Interviewer: A phenylalanine on a helix marks this site on a bacterial polymerase nucleotidyl transferase domain-containing protein, and the binder is a nanobody.

The target sequence is: MKKKTQYISQLIRSYVNLIDPKSDVILYGSRARGDENKESDWDILILTDYPVDLQKERLFREKLYDLELETEEPFSIFIYPKIDWFSKQSITPFFNNVSREGIRI

The starting nanobody is: QVQLQESGGGLVQPGGSLRLSCAASGFTSGRYLDSWVRQAPGEGREWVSSIVNDDGSTYYADSVKGRFTIARDNVKNTLYLLMDSLKSDDTAVYYCARKELYVGGPEASYWGQGTQVTVSS

Predicted complex (target, then binder):
Amino acid sequence: MKKKTQYISQLIRSYVNLIDPKSDVILYGSRARGDENKESDWDILILTDYPVDLQKERLFREKLYDLELETEEPFSIFIYPKIDWFSKQSITPFFNNVSREGIRI
Amino acid sequence: QVQLQESGGGLVQPGGSLRLSCAASGFTSGRYLDSWVRQAPGEGREWVSSIVNDDGSTYYADSVKGRFTIARDNVKNTLYLLMDSLKSDDTAVYYCARKELYVGGPEASYWGQGTQVTVSS
Repeated sequence: MKKKTQYISQLIRSYVNLIDPKSDVILYGSRARGDENKESDWDILILTDYPVDLQKERLFREKLYDLELETEEPFSIFIYPKIDWFSKQSITPFFNNVSREGIRI
Repeated sequence: QVQLQESGGGLVQPGGSLRLSCAASGFTSGRYLDSWVRQAPGEGREWVSSIVNDDGSTYYADSVKGRFTIARDNVKNTLYLLMDSLKSDDTAVYYCARKELYVGGPEASYWGQGTQVTVSS
């Protein structure tokens, strides 16, 4: 993993921990594959042990928005409960791509 | 070389029970999602049940909740599907699948060849 990827990933994990340290955070996409360019998004998947309503989703998004501003890096964020991710989502192309290329941070 | 091999399918009457097995060999240590997926003739694949190997969490499709139980024997490296109260709608080829989670690599998904389950009066 490139040094920048390690650094930004550590910050992402740390900021998510302020909301829910038990959540899984998966980096996927070009930053996880290592074939990114400077303009590439940081593709972030957050998996929770509970249902995610608008209030909970906002907490994650607002915290990571603070980090996005601090680092000047563009983030793309998806949030799923584990029950949804590992059930119906588990047969989708998106799940397959994230499982193959993603890195748990 | 990695391999998944299903067994335990067969013909059973409505209300009967079957236990499917899926023996896994050649896999390294890792985080895996193990699943049962079924396909009835002329239909698409339908996800049935999954288990995450590291924390043992289980998940079921609504159509099988309360009737089917997924289990894993880590010593034998074998995935099971215990099917009770079988209905004609459960008739399908049942596949086991293993997906390696978050490995950052080229190969993450493995499938068995399937075992036929037929529920007929």

How do they meet?

Designer: Nothing here is made or measured, so all structures and binding effects are predictions. Numbering runs sequentially along each chain, without an antibody scheme. That phenylalanine is target Phe86, and the binder's Leu33, Val52, Tyr59 and Leu101 gather around it. The binder's CDR3 loop also runs along the backbone of target Ser99 to Gly102. Each trial makes substitutions in the parent sequence, meaning the best binder so far, and is compared with it.

Interviewer: Does Asp54Glu reduce the binder's predicted affinity for the target?

Designer: No, predicted affinity increases. The aspartate, in CDR2, has no lasting contact with the target, whereas glutamate forms a salt bridge with target Arg104. Both are negatively charged, so the extra methylene probably supplies the reach. Glu54 joins the parent sequence.

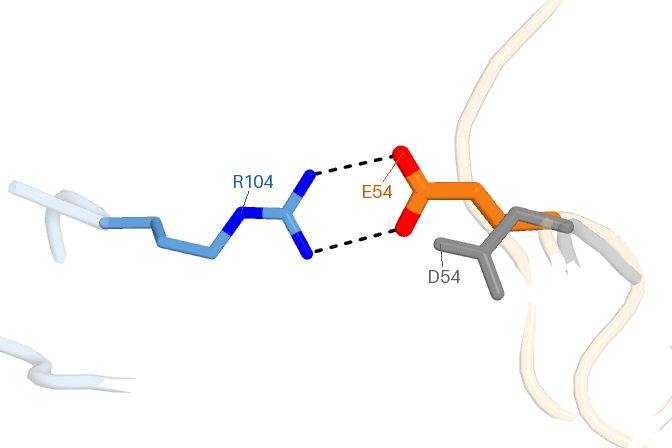
Asp54Glu beside target Arg104, with the old side chain gray, the new one orange and the target blue. Only one of the repeated predictions is pictured each time, with dashes for its possible hydrogen bonds; only those that persist from model to model count as bonds in the text.

Interviewer: Would Lys99Glu + Leu101Ala + Tyr102Ile hurt how this binder is expected to stick?

Designer: Yes, it's predicted to hurt badly, leaving no reliable bound arrangement. In the parent's CDR3, Lys99 hydrogen-bonds to target Ser90 and Asn96, Leu101 rests against target Phe86 and Phe95, and Tyr102 hydrogen-bonds to target Trp85. The trial reverses a charge, trims a hydrophobic side chain and removes an aromatic ring with its hydroxyl. Any of these could contribute.

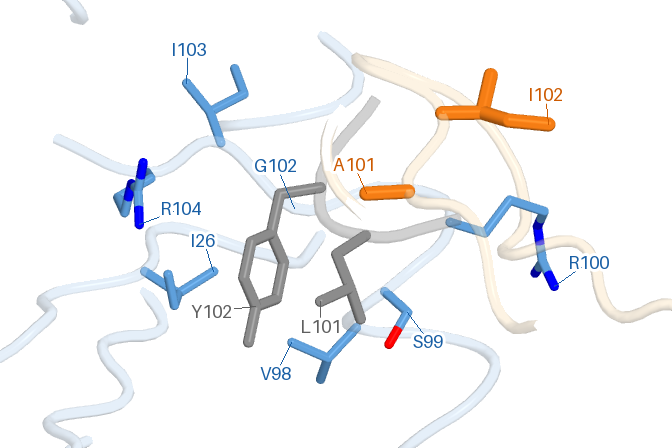
Tyr102Ile and Leu101Ala, overlaid on the earlier pose, near target Ile26, Val98 and Ser99.

Interviewer: If you tried Leu33Glu + Tyr59Ser + Tyr102Trp, what would you anticipate for binding?

Designer: A steep predicted decline, with the binder's placement uncertain. Leu33 in CDR1 normally lies against target Phe86 and Phe95, and Tyr59 in CDR2 covers target Ile83 and Phe86. A carboxylate and a small serine seem poor partners for that greasy surface. Tryptophan is also bulkier than binder Tyr102 and lacks its hydroxyl, the likely partner of target Trp85. The three effects can't be separated.

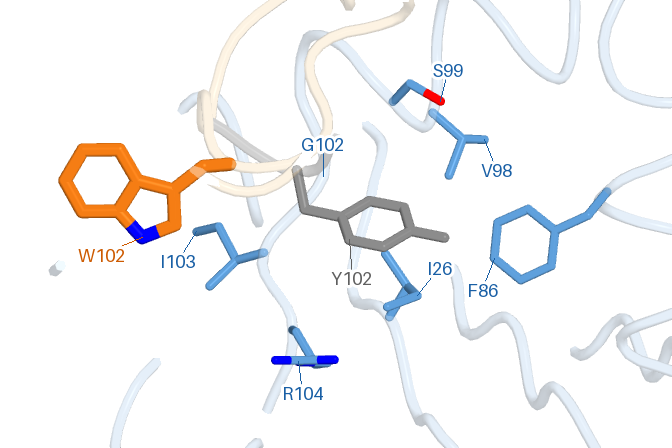
Tyr102Trp, overlaid on the earlier pose, among target Ile26, Phe86, Val98 and Ser99.

Interviewer: Does Lys99Ala alone reduce the computed affinity?

Designer: Yes, computed affinity decreases. The lysine lies along target Phe95 while hydrogen-bonding to target Asn96 and the backbone of target Ser90. Alanine only grazes that ring and makes neither bond. This position seems to need both length and a hydrogen-bond donor at the tip.

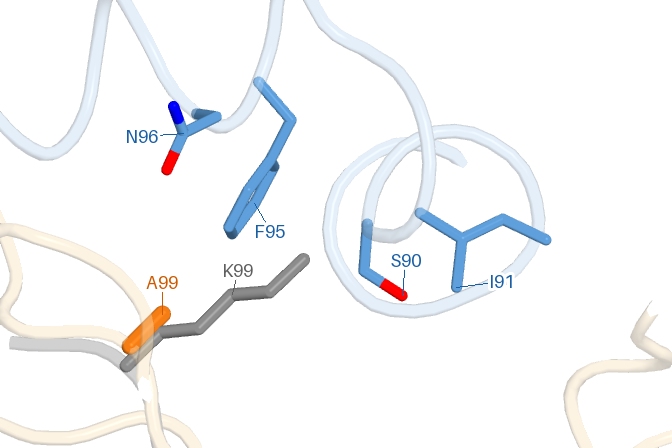
Lys99Ala with target Ser90, Ile91, Phe95 and Asn96.

Interviewer: Would Arg31Trp + Glu54Gly + Tyr59Leu hurt the modelled binding?

Designer: Yes, it's predicted to hurt a great deal, and no dependable complex emerges. Binder Arg31 and Glu54 both meet target Arg104 in the parent, and glycine cannot keep the salt bridge. Leucine is hydrophobic but lacks the flat ring that binder Tyr59 offers target Ile83 and Phe86. Those losses are plausible causes, as is the bulky new tryptophan.

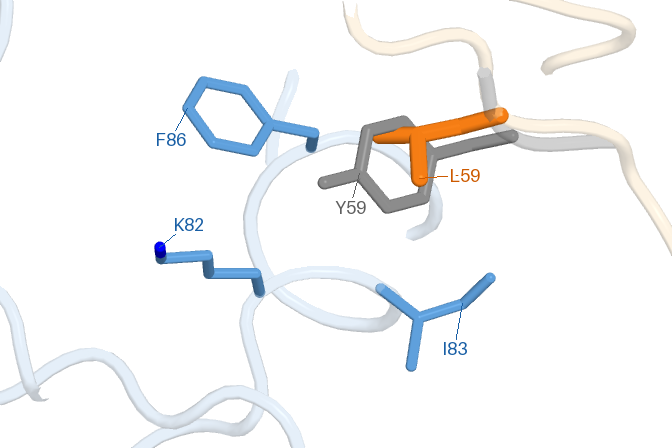
Tyr59Leu with target Lys82, Ile83 and Phe86.

Interviewer: What outcome would you anticipate from Leu101Val?

Designer: A large decline in predicted binding, with no convincing fit left. The leucine reaches from CDR3 to target Phe86 and Phe95. Valine is one carbon shorter and branches next to the backbone, so it may fall short of the rings or distort the loop. Being hydrophobic is apparently not enough here.

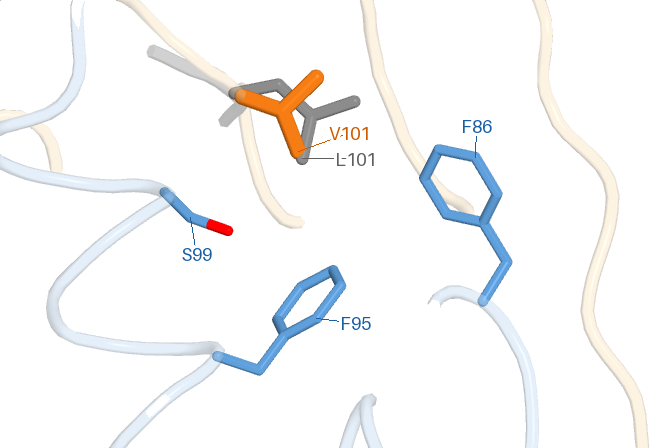
Leu101Val with target Phe86, Phe95 and Ser99.

Interviewer: Does Pro106Gly reduce the predicted affinity?

Designer: No, it's predicted to increase. Either residue at this CDR3 position only brushes target Arg100, so the contacts don't explain the gain. Glycine allows backbone angles that proline forbids, which may help the neighbouring loop residues settle against the target. Gly106 is carried forward.

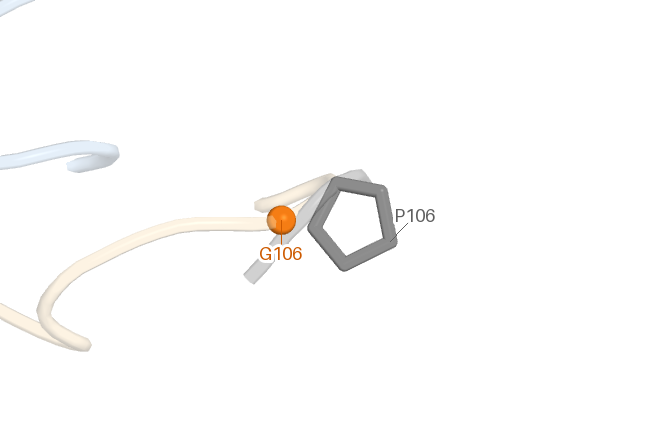
Pro106Gly in the binder, with no target residue near enough to draw.

Interviewer: Would Glu100Asp hurt the binder's expected grip?

Designer: No, the prediction shows no real effect. This CDR3 residue makes only glancing contact with target Ser99 at either length, so shortening it probably has little to disturb. The parent sequence keeps Glu100.

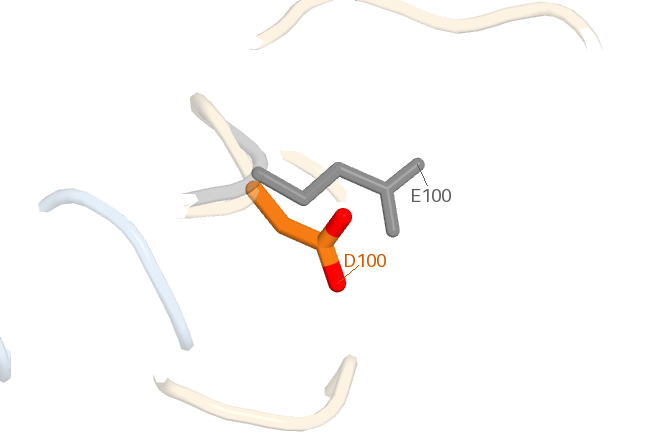
Glu100Asp in the binder, with no target residue close enough to show.

Interviewer: If you tried Arg31Tyr, what would you expect?

Designer: Essentially no change in predicted binding. The arginine, in CDR1, presses against target Arg104, putting two positive charges close together. Tyrosine keeps the contact without the charge. That sounds favorable, but it brings no clear gain alone, and the parent sequence stays as it is.

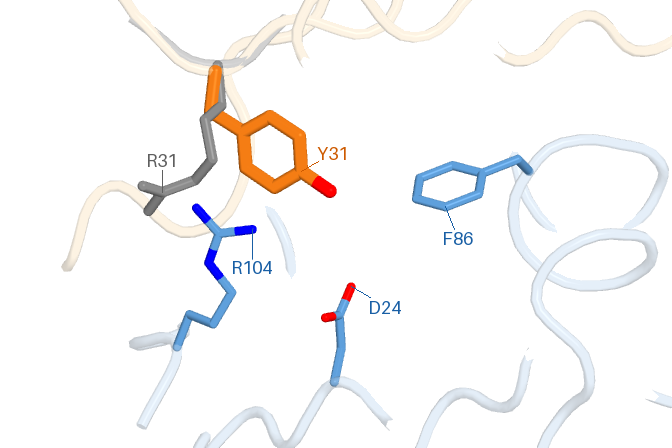
Arg31Tyr with target Asp24, Phe86 and Arg104.

Interviewer: Does Val52Leu + Glu100Asp + Val103Thr reduce the modelled affinity?

Designer: No, modelled affinity seems steady. Leu52 meets target Phe86 as valine does, and Asp100 still skims target Ser99. Thr103 keeps the backbone hydrogen bond to target Ser99, loses the one to target Gly102, and trades packing against target Arg100 for a bond to its backbone. Binder Ala108 also gains contact with target Ser99. These exchanges may cancel out, and none of the substitutions is kept.

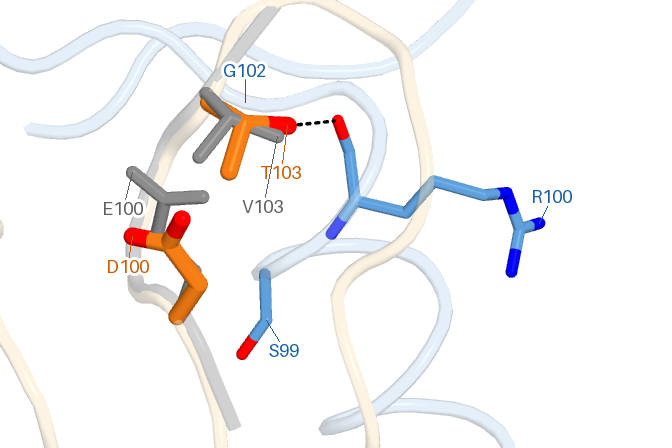
Val103Thr and Glu100Asp with target Ser99, Arg100 and Gly102.

Interviewer: Would Val52Met + Gly104Asp + Ala108Gln hurt predicted binding?

Designer: Yes, it's predicted to hurt severely, and the binder has no well-defined seat. In the parent, Gly104 makes backbone hydrogen bonds with target Arg100 and Gly102, a close approach that may leave no room for a side chain. However, binder Val52 against target Phe86 and binder Ala108 against target Arg100 both grow too, so crowding could arise at any of them.

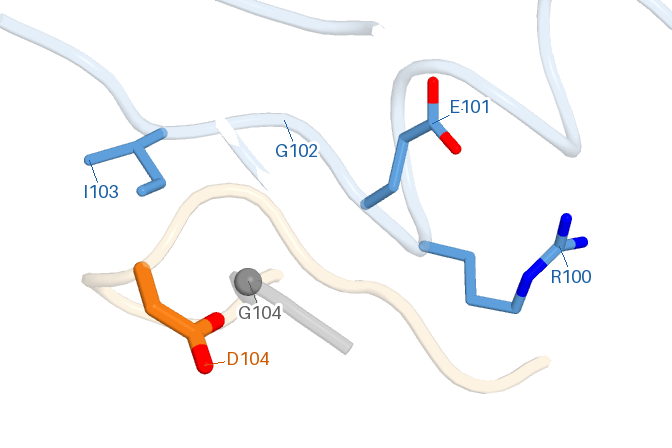
Gly104Asp, overlaid on the earlier pose, beside target Arg100, Glu101, Gly102 and Ile103.

Interviewer: What would you anticipate from Lys99Arg?

Designer: Essentially the same predicted binding. Arginine keeps the contact with target Phe95 and the bond to the backbone of target Ser90, but loses the bond to target Asn96. Set beside the alanine result, this suggests that a long, positive donor matters more than that particular bond. Lysine stays.

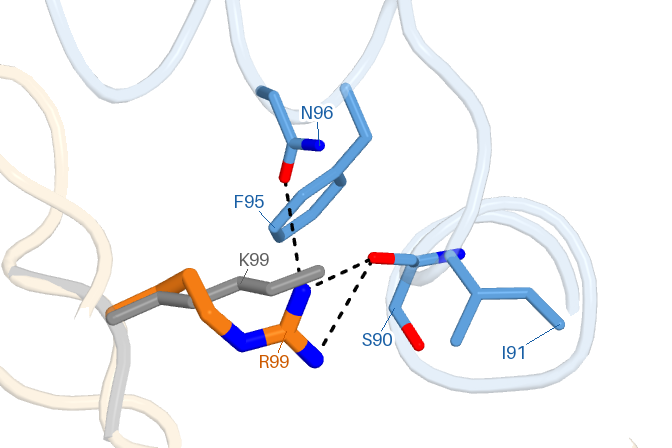
Lys99Arg with target Ser90, Ile91, Phe95 and Asn96.

Interviewer: Does Leu101His + Tyr102Leu + Gly104Arg reduce the computed affinity?

Designer: Yes, computed affinity falls sharply, and no trustworthy arrangement remains. The parent's Tyr102 nestles among target Ile26, Val98, Ser99 and Ile103 while bonding to target Trp85, a bond that a leucine side chain cannot make. Histidine puts a polar ring where binder Leu101 meets target Phe95, and arginine adds bulk where binder Gly104 pairs with the target's backbone. No single substitution can take the blame.

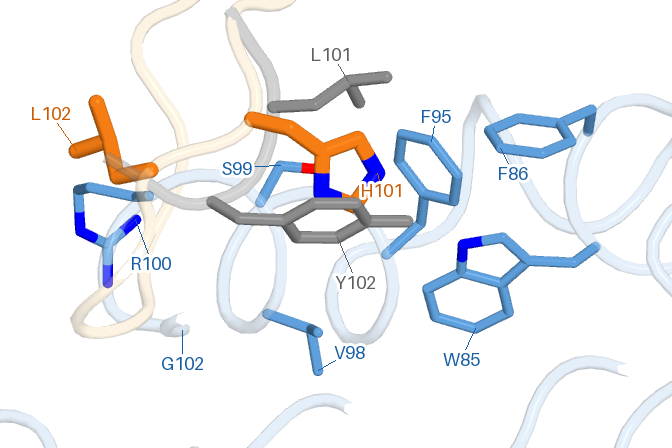
Tyr102Leu and Leu101His, overlaid on the earlier pose, near target Trp85, Phe86, Phe95 and Val98.

Interviewer: Would Arg31Tyr + Asp34Met + Ser109Asp hurt how the binder is expected to stick?

Designer: No, it's predicted to help, actually. Tyr31 rests against target Arg104 without the like charge. Position 34 in CDR1 has no stable target contact before or after, and Asp109 in CDR3 gains just a faint touch on target Asn96. Elsewhere, binder Ser50 gains a hydrogen bond to the backbone of target Phe86, and binder Tyr102 now reaches target Arg104. Since Arg31Tyr alone is neutral, the gain probably involves one or both of the other substitutions, perhaps through a shift in the loops. All three enter the parent sequence.

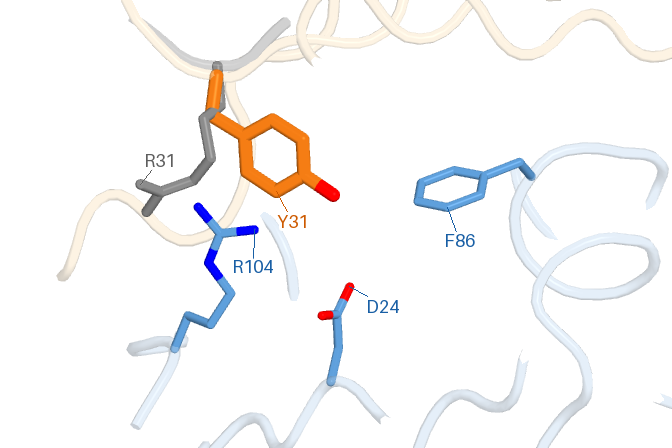
Arg31Tyr near target Asp24, Phe86 and Arg104.

Interviewer: If you tried Leu101Ser, what would you anticipate?

Designer: A large predicted decline, with the bound position unresolved. Small, polar serine is unlikely to replace leucine's cover over target Phe86 and Phe95. Together with the valine result, it points to a need for a nonpolar side chain with leucine's reach and shape.

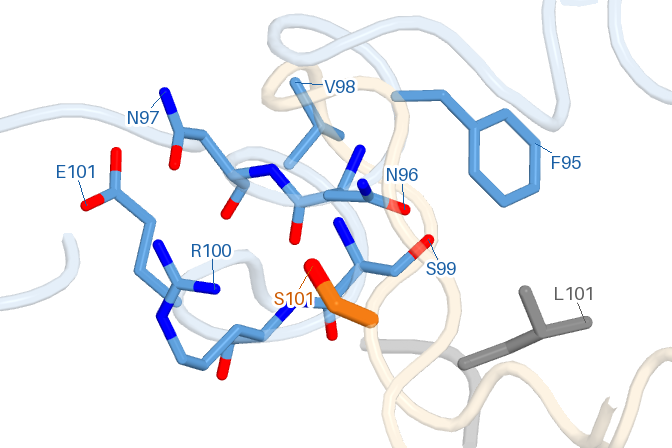
Leu101Ser, overlaid on the earlier pose, near target Phe95, Asn96 and Ser99.

Interviewer: Does Glu54Tyr + Tyr59Glu + Glu100Asn reduce the predicted affinity?

Designer: Yes, predicted affinity drops greatly, and the binder can't be placed with confidence. Tyrosine at 54 cannot keep the salt bridge to target Arg104, and glutamate at 59 offers a charge where a ring covers target Ile83 and Phe86. Binder Glu100 hardly meets target Ser99, so its replacement seems a less likely cause, though this trial doesn't isolate it.

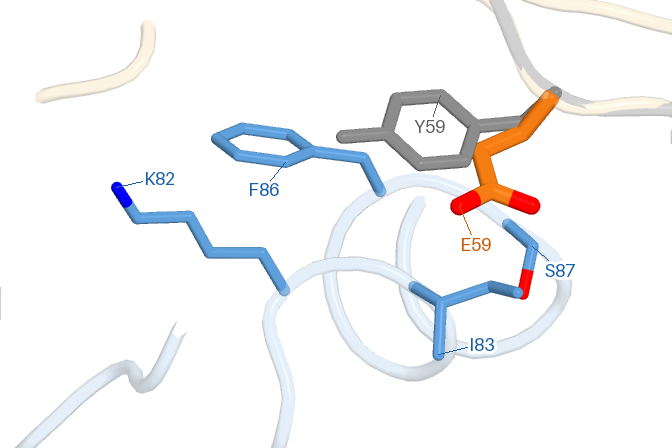
Tyr59Glu, overlaid on the earlier pose, beside target Lys82, Ile83, Phe86 and Ser87.

Interviewer: Would Ser50Asp hurt the modelled binding?

Designer: Yes, it's predicted to hurt badly. The serine, in CDR2, hydrogen-bonds to the backbone of target Phe86. Aspartate only brushes target Phe86 and Ser90, and binder Lys99 loses its own bond to the Ser90 backbone. A hydroxyl can donate to a backbone carbonyl and a carboxylate cannot, which may explain the loss. The new charge might also draw the lysine aside.

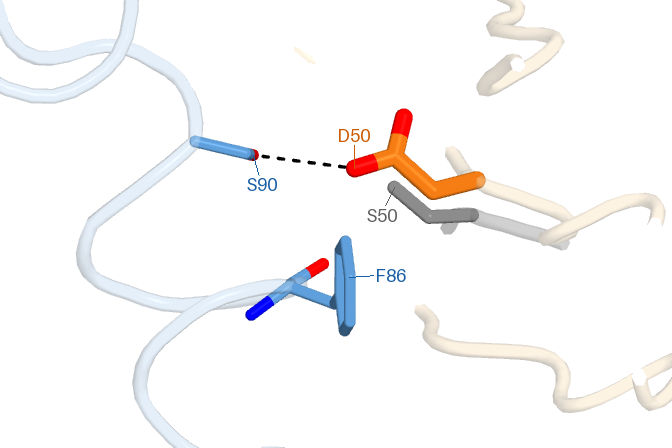
Ser50Asp with target Phe86 and Ser90.

Interviewer: Which design comes out best overall?

Designer: The one carrying Arg31Tyr + Asp34Met + Asp54Glu + Pro106Gly + Ser109Asp. It is predicted to bind far better than the starting nanobody, with moderate confidence in the modelled interface.

Its sequence is: QVQLQESGGGLVQPGGSLRLSCAASGFTSGYYLMSWVRQAPGEGREWVSSIVNEDGSTYYADSVKGRFTIARDNVKNTLYLLMDSLKSDDTAVYYCARKELYVGGGEADYWGQGTQVTVSS

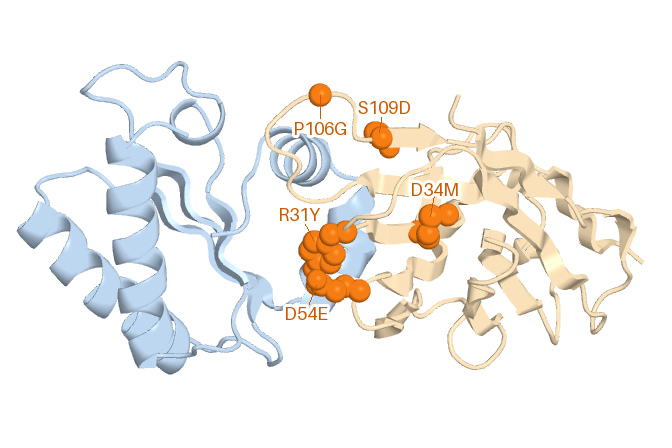
The whole final complex, with the target pale blue, the binder pale orange and side chains that differ from the start as orange spheres.

Interviewer: So what does this target want from a binder?

Designer: The predictions favor nonpolar cover over target Phe86 and Phe95, most clearly from binder Leu101. Binder Leu33, Val52 and Tyr59 complete that patch, with framework Trp47 against target Ser87 and Ile91. Beside it they favor hydrogen-bond donors to the target's backbone, a small serine at binder position 50 and a long lysine or arginine at 99. Glutamate at binder position 54 has the reach for target Arg104.

In CDR3, they favor glycine over proline at 106, and keeping Tyr102 and the backbone pairing through Gly104 and Gly105, although Tyr102 and Gly104 change only in combined trials and Gly105 never does. Binder positions 31, 52, 100 and 103 tolerate some change. The predictions argue against shortening binder Leu101 or Lys99, placing aspartate at 50 and, less certainly, bringing charges onto the hydrophobic patch or bulk into binder position 104.